# Fitting a helical minibinder to enoyl-CoA hydratase

A protein surface that mixes exposed leucines with charged side chains poses a chemical problem: a binder has to cover the nonpolar groups while leaving their polar neighbours with water or another partner. The site considered here, on enoyl-CoA hydratase from Priestia, is such a surface.

Target sequence: MLGKRVKLGRFIEELSVGETFLKEEKMEDRELLLYLGLTDDANPLYIQHDYTAQTPVKKPIVPSIMLSGMITSTISKHFPGPGSQILSQSLQFIHPVYHYETIEISLKILELNRDSETIKIDVVANKDNRNVIKGEILVRTPYRPKELDEYVFQNF

Starting minibinder, 92 residues: GRQRRTLIRVARKILRNAEKVDAQMAFFAREILGIAKDPSIPLRVVLQSNNIAAQMIESKLRELGDNSRAARRARRYARELRRLVRKFRREQ

Predicted structure:
């Protein structure tokens, strides 16, 4: 791939408190299997139908960290987008999410600090109008690239 | 390579039998096959995901209690896949 630059997300000056972003995510088999395979996570709560049938959840559930990954991917891709950095996250996983379910991720900028170039994002994920995830994520907005010399750009 | 081809061969047997038993198992079997065929996925991840999907199929078969020939074959081939994964992981 020759010469294409990565489009960066929004810098701190382009953002405002109260901005929101919504995204739906459906829990698909391929992503689940790749996530579990990548982490080699064979937790029976995630994969064993006969075990989970004996628990309060009744069916295998989607791993909480996979859900967190979908939320942080949304931040990284869209809000504020590429070049942003997750500094910390504090999430509560209130109710289980099952395979093939769809969640709506709602992000809202609560606070903005121009000196540190950070935003605090309120996180809510809902399923059928019921809250399944809530919390906050602290994000550093994209780093501004310095004007690149021709030679530095040619080396990438 | 040869390890992937072996996994694919067993995954096809799982799929042929699972689709006669349960739609969810057929979906998992198709994903086992698709993951094994995708050269962009490292073999380590293929082995781990196939092992997990085989376990999901086995557990679903136990829950259903289906005693059909297709269910017995699907269970047998899922166990074979898991055995192959253990073998190939030791060779890593």
């Amino acid at each position: 791939m020759l010469g294409k630059r990565v489009k960066l997300g929004r810098f701190i000056e382009e953002l405002s408190v109260g901005e929101t972003f919504l995204k739906e995510e459906k829990m698909e088999d391929r992503e689940l299997l790749l996530y579990l395979g990548l982490t080699d996570d064979a937790n029976p709560l995630y994969i064993q139908h006969d075990y989970t049938a004996q628990t309060p959840v009744k069916k295998p559930i989607v791993p909480s960290i996979m859900l967190s990954g979908m939320i942080t991917s949304t931040i990284s891709k869209h809000f504020p987008g590429p070049g942003s950095q997750i500094l910390s996250q504090s999430l509560q996983f209130i109710h289980p999410v099952y395979h093939y379910e769809t969640i709506e991720i709602s992000l809202k900028i609560l606070e903005l600090n121009r000196d540190s170039e950070t935003i605090k994002i309120d996180v809510v994920a809902n399923k059928d109008n019921r809250n399944v995830i809530k919390g906050e994520i602290l994000v550093r907005t994209p780093y501004r690239p310095k004007e690149l010399d021709e030679y530095v750009f040619q080396n990438f | 390579g040869r390890q992937r081809r072996t996994l694919i061969r067993v995954a096809r047997k799982i799929l042929r039998n699972a689709e006669k038993v349960d739609a969810q198992m057929a979906f998992f079997a198709r994903e086992i096959l698709g993951i094994a065929k995708d050269p962009s996925i490292p073999l380590r991840v293929v082995l781990q995901s196939n092992n997990i999907a085989a376990q999901m199929i086995e557990s679903k078969l136990r829950e259903l209690g289906d005693n059909s020939r297709a269910a017995r074959r699907a269970r047998r081939y899922a166990r074979e896949l898991r055995r192959l994964v253990r073998k190939f992981r030791r060779e890593q």

The binder's second and third helices lie against a target helix bearing Asp29, Arg30, Leu33, Leu34 and Gly37. The third also reaches the target segment from Ile47 to Asp50. Each mutant is compared with the template, meaning the best design so far. All structures and outcomes are computed, not measured, and real binding may differ.

## G34W

G34W is predicted to be neutral. Gly34, in the binder's second helix, only grazes target Arg30. Tryptophan rests against that arginine, but the salt bridge between Arg30 and binder Asp38 disappears. The gain and the loss may cancel, and the template keeps glycine.

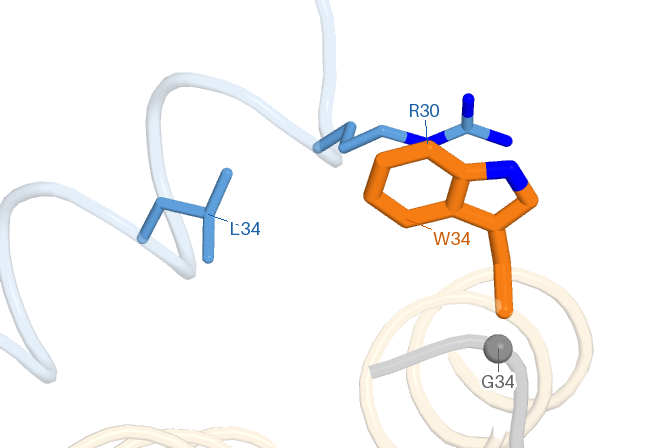
G34W beside target Arg30 and Leu34, with the old residue in gray, the new one in orange and target residues in blue. Each close-up shows one of several predicted models, with close polar atoms joined by dashes; the text counts only contacts that most of the models share.

## S49I

With S49I, the modelled interaction gets weaker. Ser49, in the binder's third helix, sits against target Leu33. Isoleucine might seem a natural partner for leucine, yet the mutant cannot be placed reliably on the target. Its branched side chain may need more room than the site offers.

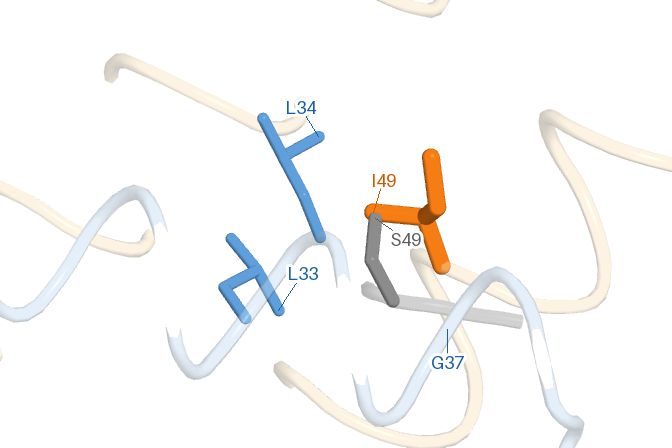
S49I with target Leu33, Leu34 and Gly37.

## R44E

R44E leaves predicted binding about the same. Arg44, early in the binder's third helix, makes glancing contact with target Leu38, and glutamate finds no lasting partner. Tolerance of a charge reversal suggests a peripheral position. The change is not kept.

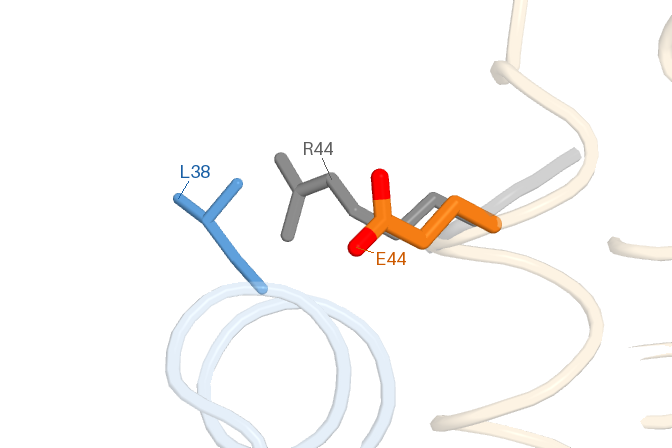
R44E near target Leu38.

## S49Y

S49Y is predicted to be strongly deleterious. Where binder Ser49 fits against target Leu33, tyrosine yields no dependable arrangement of the complex. It retains a hydroxyl but adds an aromatic ring, so bulk is the likely difficulty. Serine stays.

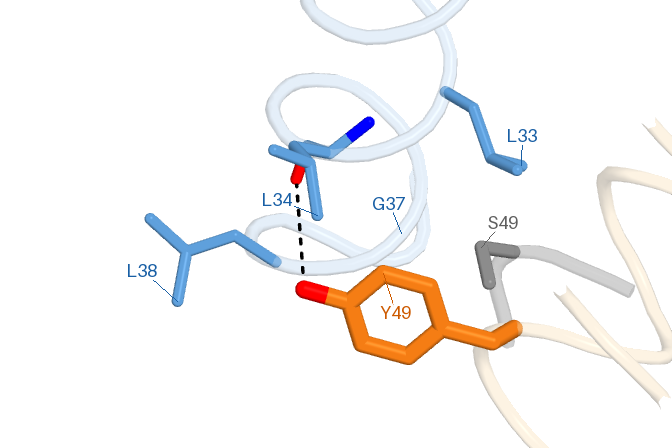
S49Y among target Leu33, Leu34, Gly37 and Leu38.

## I52K/S59Y

The double mutant I52K/S59Y is far less likely to bind, by the model. In the template's third helix, Ile52 contacts target Leu36 and Ile47, while Ser59 hydrogen-bonds to the backbone of target Ile47 and His49. The mutant has no trustworthy binding geometry and is dropped. Burying a lysine charge and displacing the serine bonds could both be costly, but this pair cannot separate the two effects.

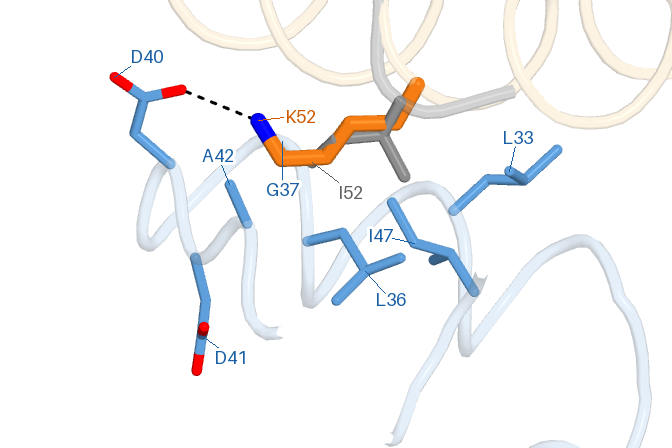
I52K with nearby target residues, including Leu33, Leu36, Ala42 and Ile47.

## F28Y

F28Y outperforms the template in silico by a wide margin. Phe28, in the binder's second helix, lies against target Asp29 and Leu33. Tyrosine keeps the Asp29 contact and trades Leu33 for target His49, with which it forms a hydrogen bond. Binder Ser59 gives up a hydrogen bond to that histidine.

The two aromatic residues differ only by a hydroxyl, so the new polar link probably explains the gain, perhaps by tying the second helix to another segment of the target. This mutant becomes the template.

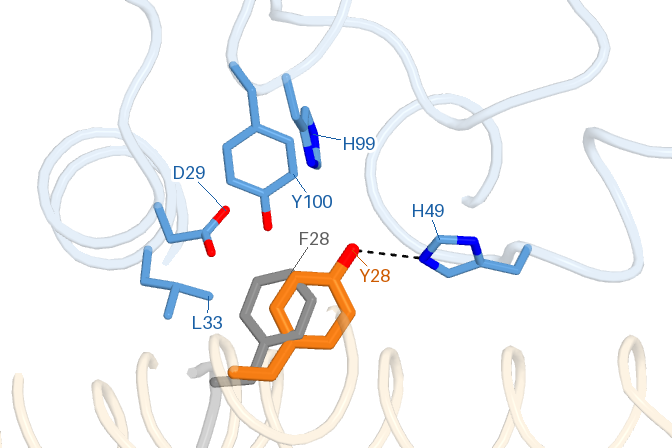
F28Y with target Asp29, Leu33, His49, His99 and Tyr100.

## E63L

Predicted binding is stronger with E63L. Late in the binder's third helix, glutamate and leucine touch the same target residues: His49, Asp50 and Ala53. The difference therefore probably lies in the chemistry of those contacts. Leucine removes a negative charge beside the aspartate and offers a nonpolar surface to the alanine and the histidine ring. The change is carried forward.

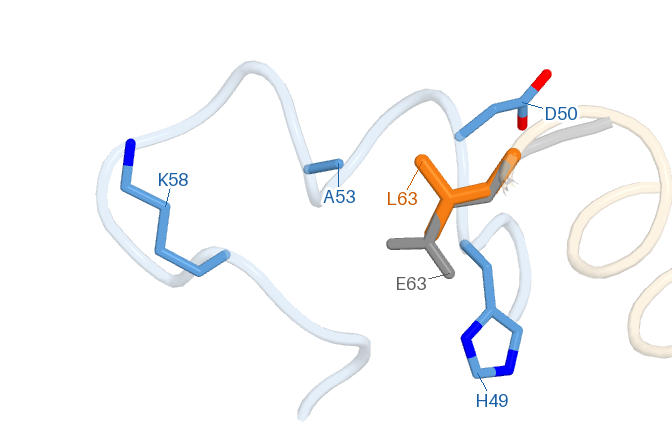
E63L beside target His49, Asp50, Ala53 and Lys58.

## I35K

I35K makes the modelled interaction much weaker. Ile35, in the binder's second helix, nestles among target Arg30, Leu33 and Leu34, and with lysine the model finds no convincing placement. A positive charge would plausibly lose hydration against the leucines while being repelled by the arginine. The template retains isoleucine.

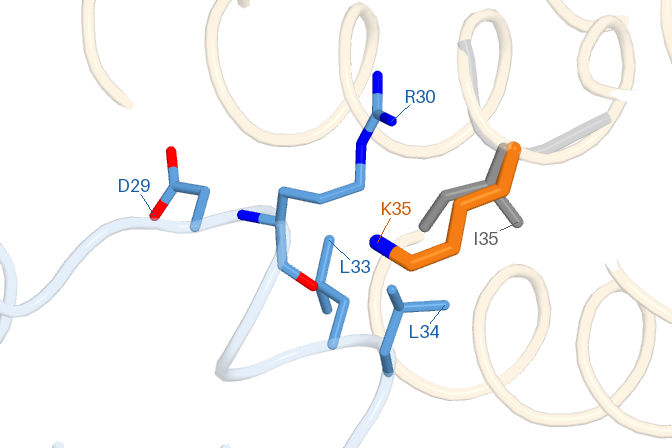
I35K, overlaid on the template's pose, with target Asp29, Arg30, Leu33 and Leu34.

## F27S/Q48G

Together, F27S/Q48G are predicted to be beneficial. In the binder's second helix, Phe27 leans on target Tyr100, whereas serine hydrogen-bonds to target Asp29. In the third helix, binder Gln48 contacts target Gly37 and Asp40, whereas glycine only brushes Gly37.

Other contacts shift as well. Binder Asp38 gains a salt bridge to target Arg30 as binder Glu31 loses its own, and binder Ile52 reaches target Ala42. Contacts from binder Glu31 to target Leu33 and from binder Ile35 to target Arg30 lapse. Smaller side chains may let the helices settle differently, though neither change can be credited alone. Both enter the template.

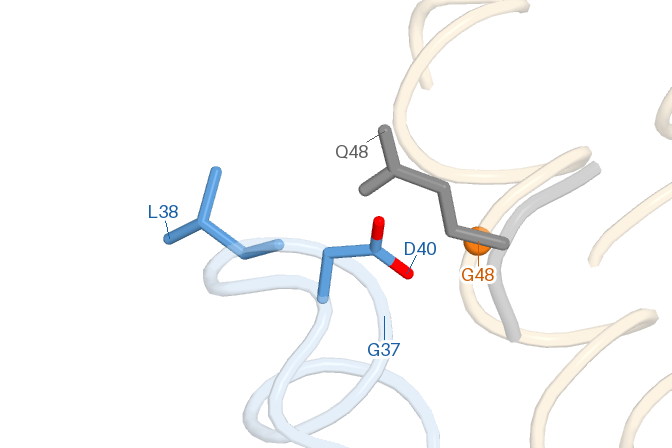
Q48G opposite target Gly37, Leu38 and Asp40.

## S49K/K60Y

S49K/K60Y underperforms badly in silico. Binder Ser49 meets target Leu33 in the template, and binder Lys60 lies along target His49. The mutant's position is too uncertain to assign new contacts. Crowding by Lys49 would agree with the earlier changes there, but Tyr60 may also contribute. Neither is kept.

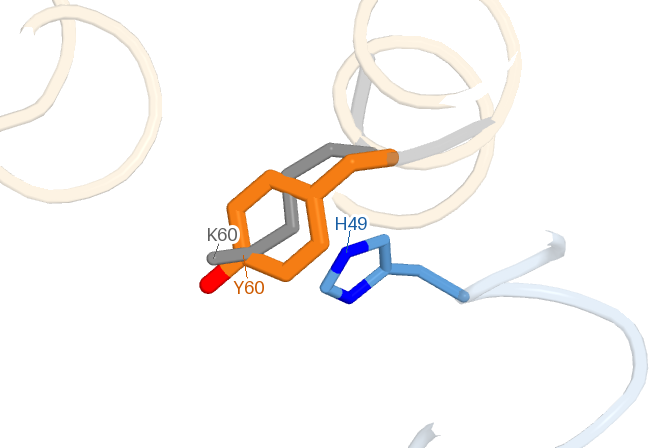
K60Y, superimposed on the template's pose, beside target His49.

## G48S

G48S has little effect on predicted binding. Unlike binder Gly48, which hardly reaches the target, serine hydrogen-bonds to target Asp40 and the backbone of Gly37. Binder Val45 also gains contact with Gly37, but binder Ile41, Ser49 and Ile52 lose touch with target Leu34, Leu33 and Ala42, respectively. The new hydrogen bonds seem to be offset by lost packing, and glycine remains.

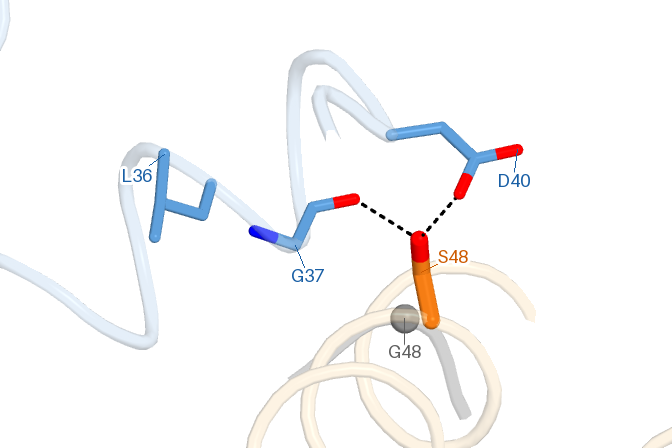
G48S with target Leu36, Gly37 and Asp40.

## R62N

By the model, R62N is about as likely to bind as the template. Arg62, in the binder's third helix, forms a hydrogen bond to target Gln48 and a salt bridge with target Asp50. Asparagine contacts only Asp50, to which it hydrogen-bonds. The charge pair apparently adds little, as is common near solvent. The template is unchanged.

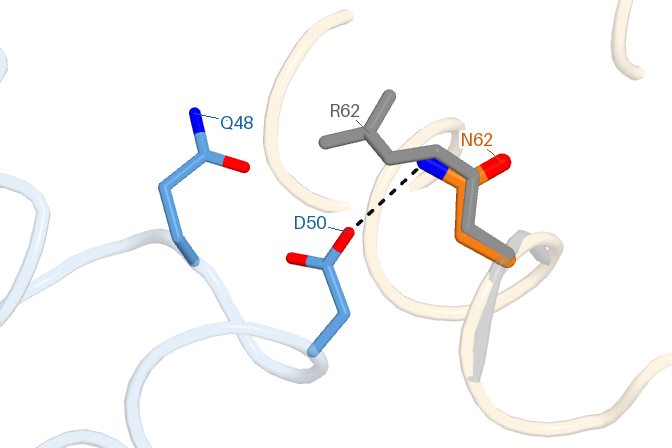
R62N near target Gln48 and Asp50.

## A53W

Predicted binding is far weaker with A53W. Ala53, in the binder's third helix, is just within reach of target Leu33, and tryptophan presses against it. Binder Ile35 and Ser49 also gain contacts with this leucine, but binder Gln24 parts from target Tyr100 and binder Tyr28 from target Asp29. The large ring may wedge part of the second helix away, so alanine is retained.

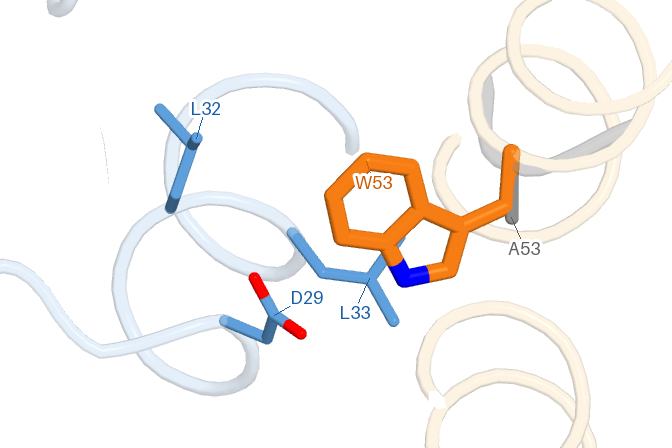
A53W with target Asp29, Leu32 and Leu33.

## S49Y on the current template

Made on the updated template, S49Y is again predicted to be strongly deleterious. Tyrosine touches target Leu33 and Leu34, where serine meets only Leu33. The binder's loop loses both the Asp38 salt bridge to target Arg30 and the Ile41 contact with Leu34, and new contacts from binder Glu31 and Asn51 do not compensate. The ring probably props the loop off the target, and the change is discarded.

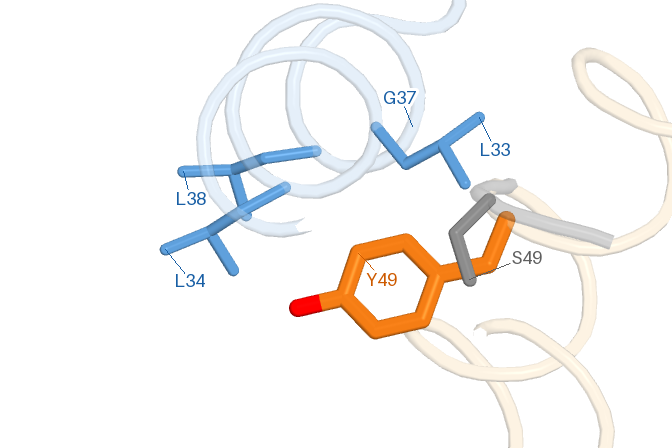
S49Y beside target Leu33, Leu34, Gly37 and Leu38.

## R62V

R62V performs on a par with the template in silico. Valine still touches target Asp50, but lacks the arginine's salt bridge to it and the hydrogen bond to target Gln48. Taken with R62N, this suggests that polar bonds from binder position 62 are dispensable. Arginine stays in the template.

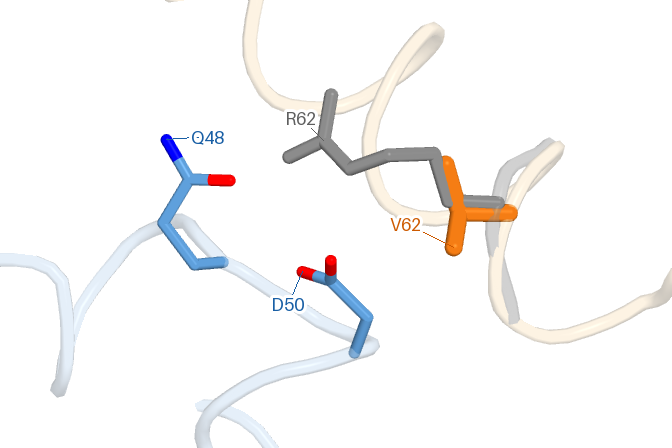
R62V with target Gln48 and Asp50.

## I52A/R62N

The modelled interaction holds steady with I52A/R62N. Binder Ile52 spans target Leu36, Ala42 and Ile47, while alanine reaches only Leu36. Binder Asn62 again replaces the arginine's bonds with a hydrogen bond to target Asp50. Elsewhere, binder Ile32 meets target Leu33, binder Val45 meets target Gly37, and binder Gln55 hydrogen-bonds to target Gln48. These additions may make up for the smaller side chain at position 52. The pair is not adopted.

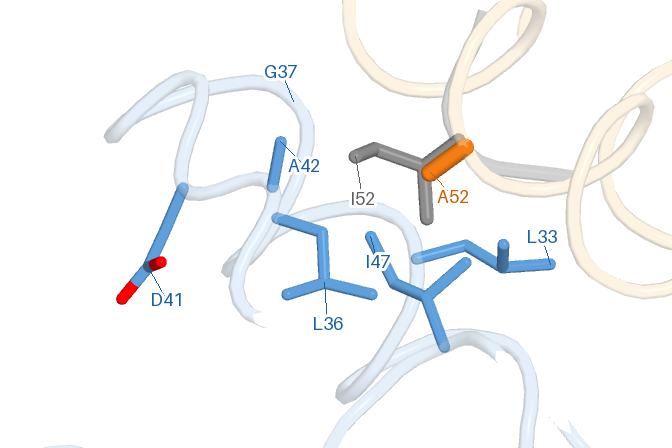
I52A with surrounding target residues, including Leu36, Ala42 and Ile47.

## S59Y

On its own, S59Y makes the design less likely to bind, by the model. Binder Ser59 hydrogen-bonds to the backbone of target Ile47 and His49. Tyrosine lies against target Ile47 and Gln48 without those bonds, presumably because its hydroxyl sits too far from the helix. Binder Arg62 also loses its bond to target Gln48, although binder Gln24 gains one to target His49. Serine is kept.

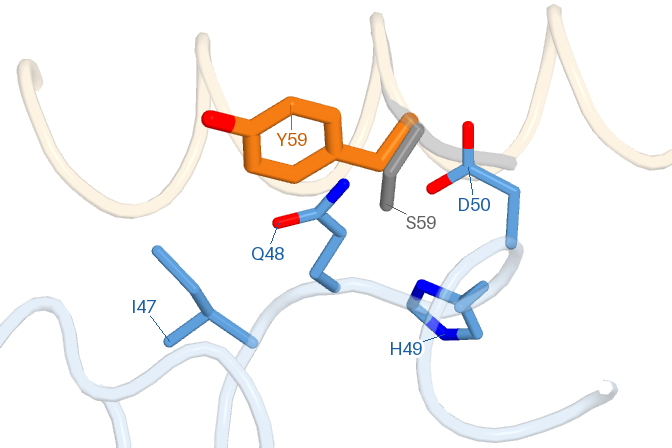
S59Y along target Ile47, Gln48, His49 and Asp50.

## Y28F/S49I

Y28F/S49I greatly underperforms the template in silico. Binder Phe28 keeps the contact with target Asp29 but loses the tyrosine's hold on target His49. Binder Ile49 extends beyond target Leu33 to Leu34 and Gly37. Binder Ser59 regains a bond to His49, the salt bridge with target Arg30 passes from binder Asp38 to Glu31, and binder Ile35 leaves Leu34. The earlier single changes favor tyrosine at 28 and serine at 49, so both changes probably contribute, and neither is kept.

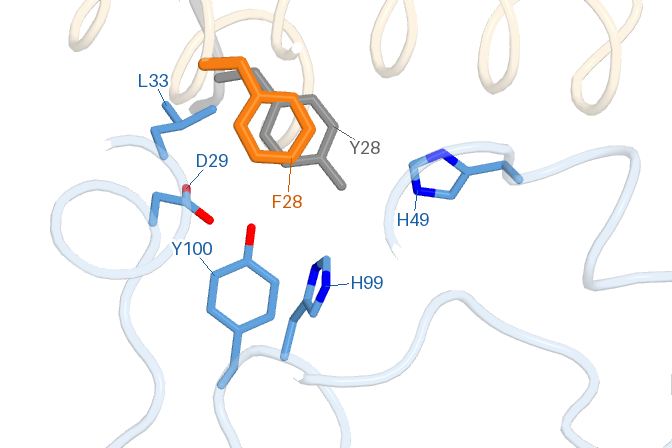
Y28F with target Asp29, Leu33, His49, His99 and Tyr100.

## F27S/F28Y/Q48G/E63L

The best design overall carries F27S/F28Y/Q48G/E63L. Its interface is modelled with confidence, and its predicted binding is far stronger than that of the starting design.

Final sequence: GRQRRTLIRVARKILRNAEKVDAQMASYAREILGIAKDPSIPLRVVLGSNNIAAQMIESKLRLLGDNSRAARRARRYARELRRLVRKFRREQ

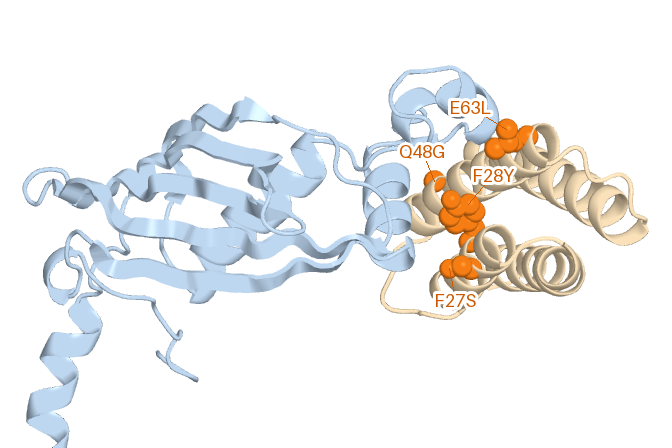
The final complex, with the target in pale blue, the binder in pale orange and side chains that differ from the start as orange spheres.

## What this target asks of a binder

Around target His49, the predictions favor well-placed hydroxyls: binder Tyr28 to bond with the histidine, and a short Ser59 to reach the nearby backbone. At binder position 63, next to target Asp50 and Ala53, they prefer leucine to glutamate.

Along the target's leucine-rich helix, they favor a close, uncharged fit, with nonpolar Ile35, small Ser49 and small Ala53 on the binder. Position 52 accepts isoleucine or, alongside Asn62, alanine. Ser27 and Gly48 are favored as a pair, with serine also tolerated at 48, while binder positions 34, 44 and 62 are indifferent to the changes tried.

The changes to avoid, by the model, are added bulk at binder positions 49, 53 and 59, loss of the hydroxyl at 28, and lysine at 35 and probably at 52.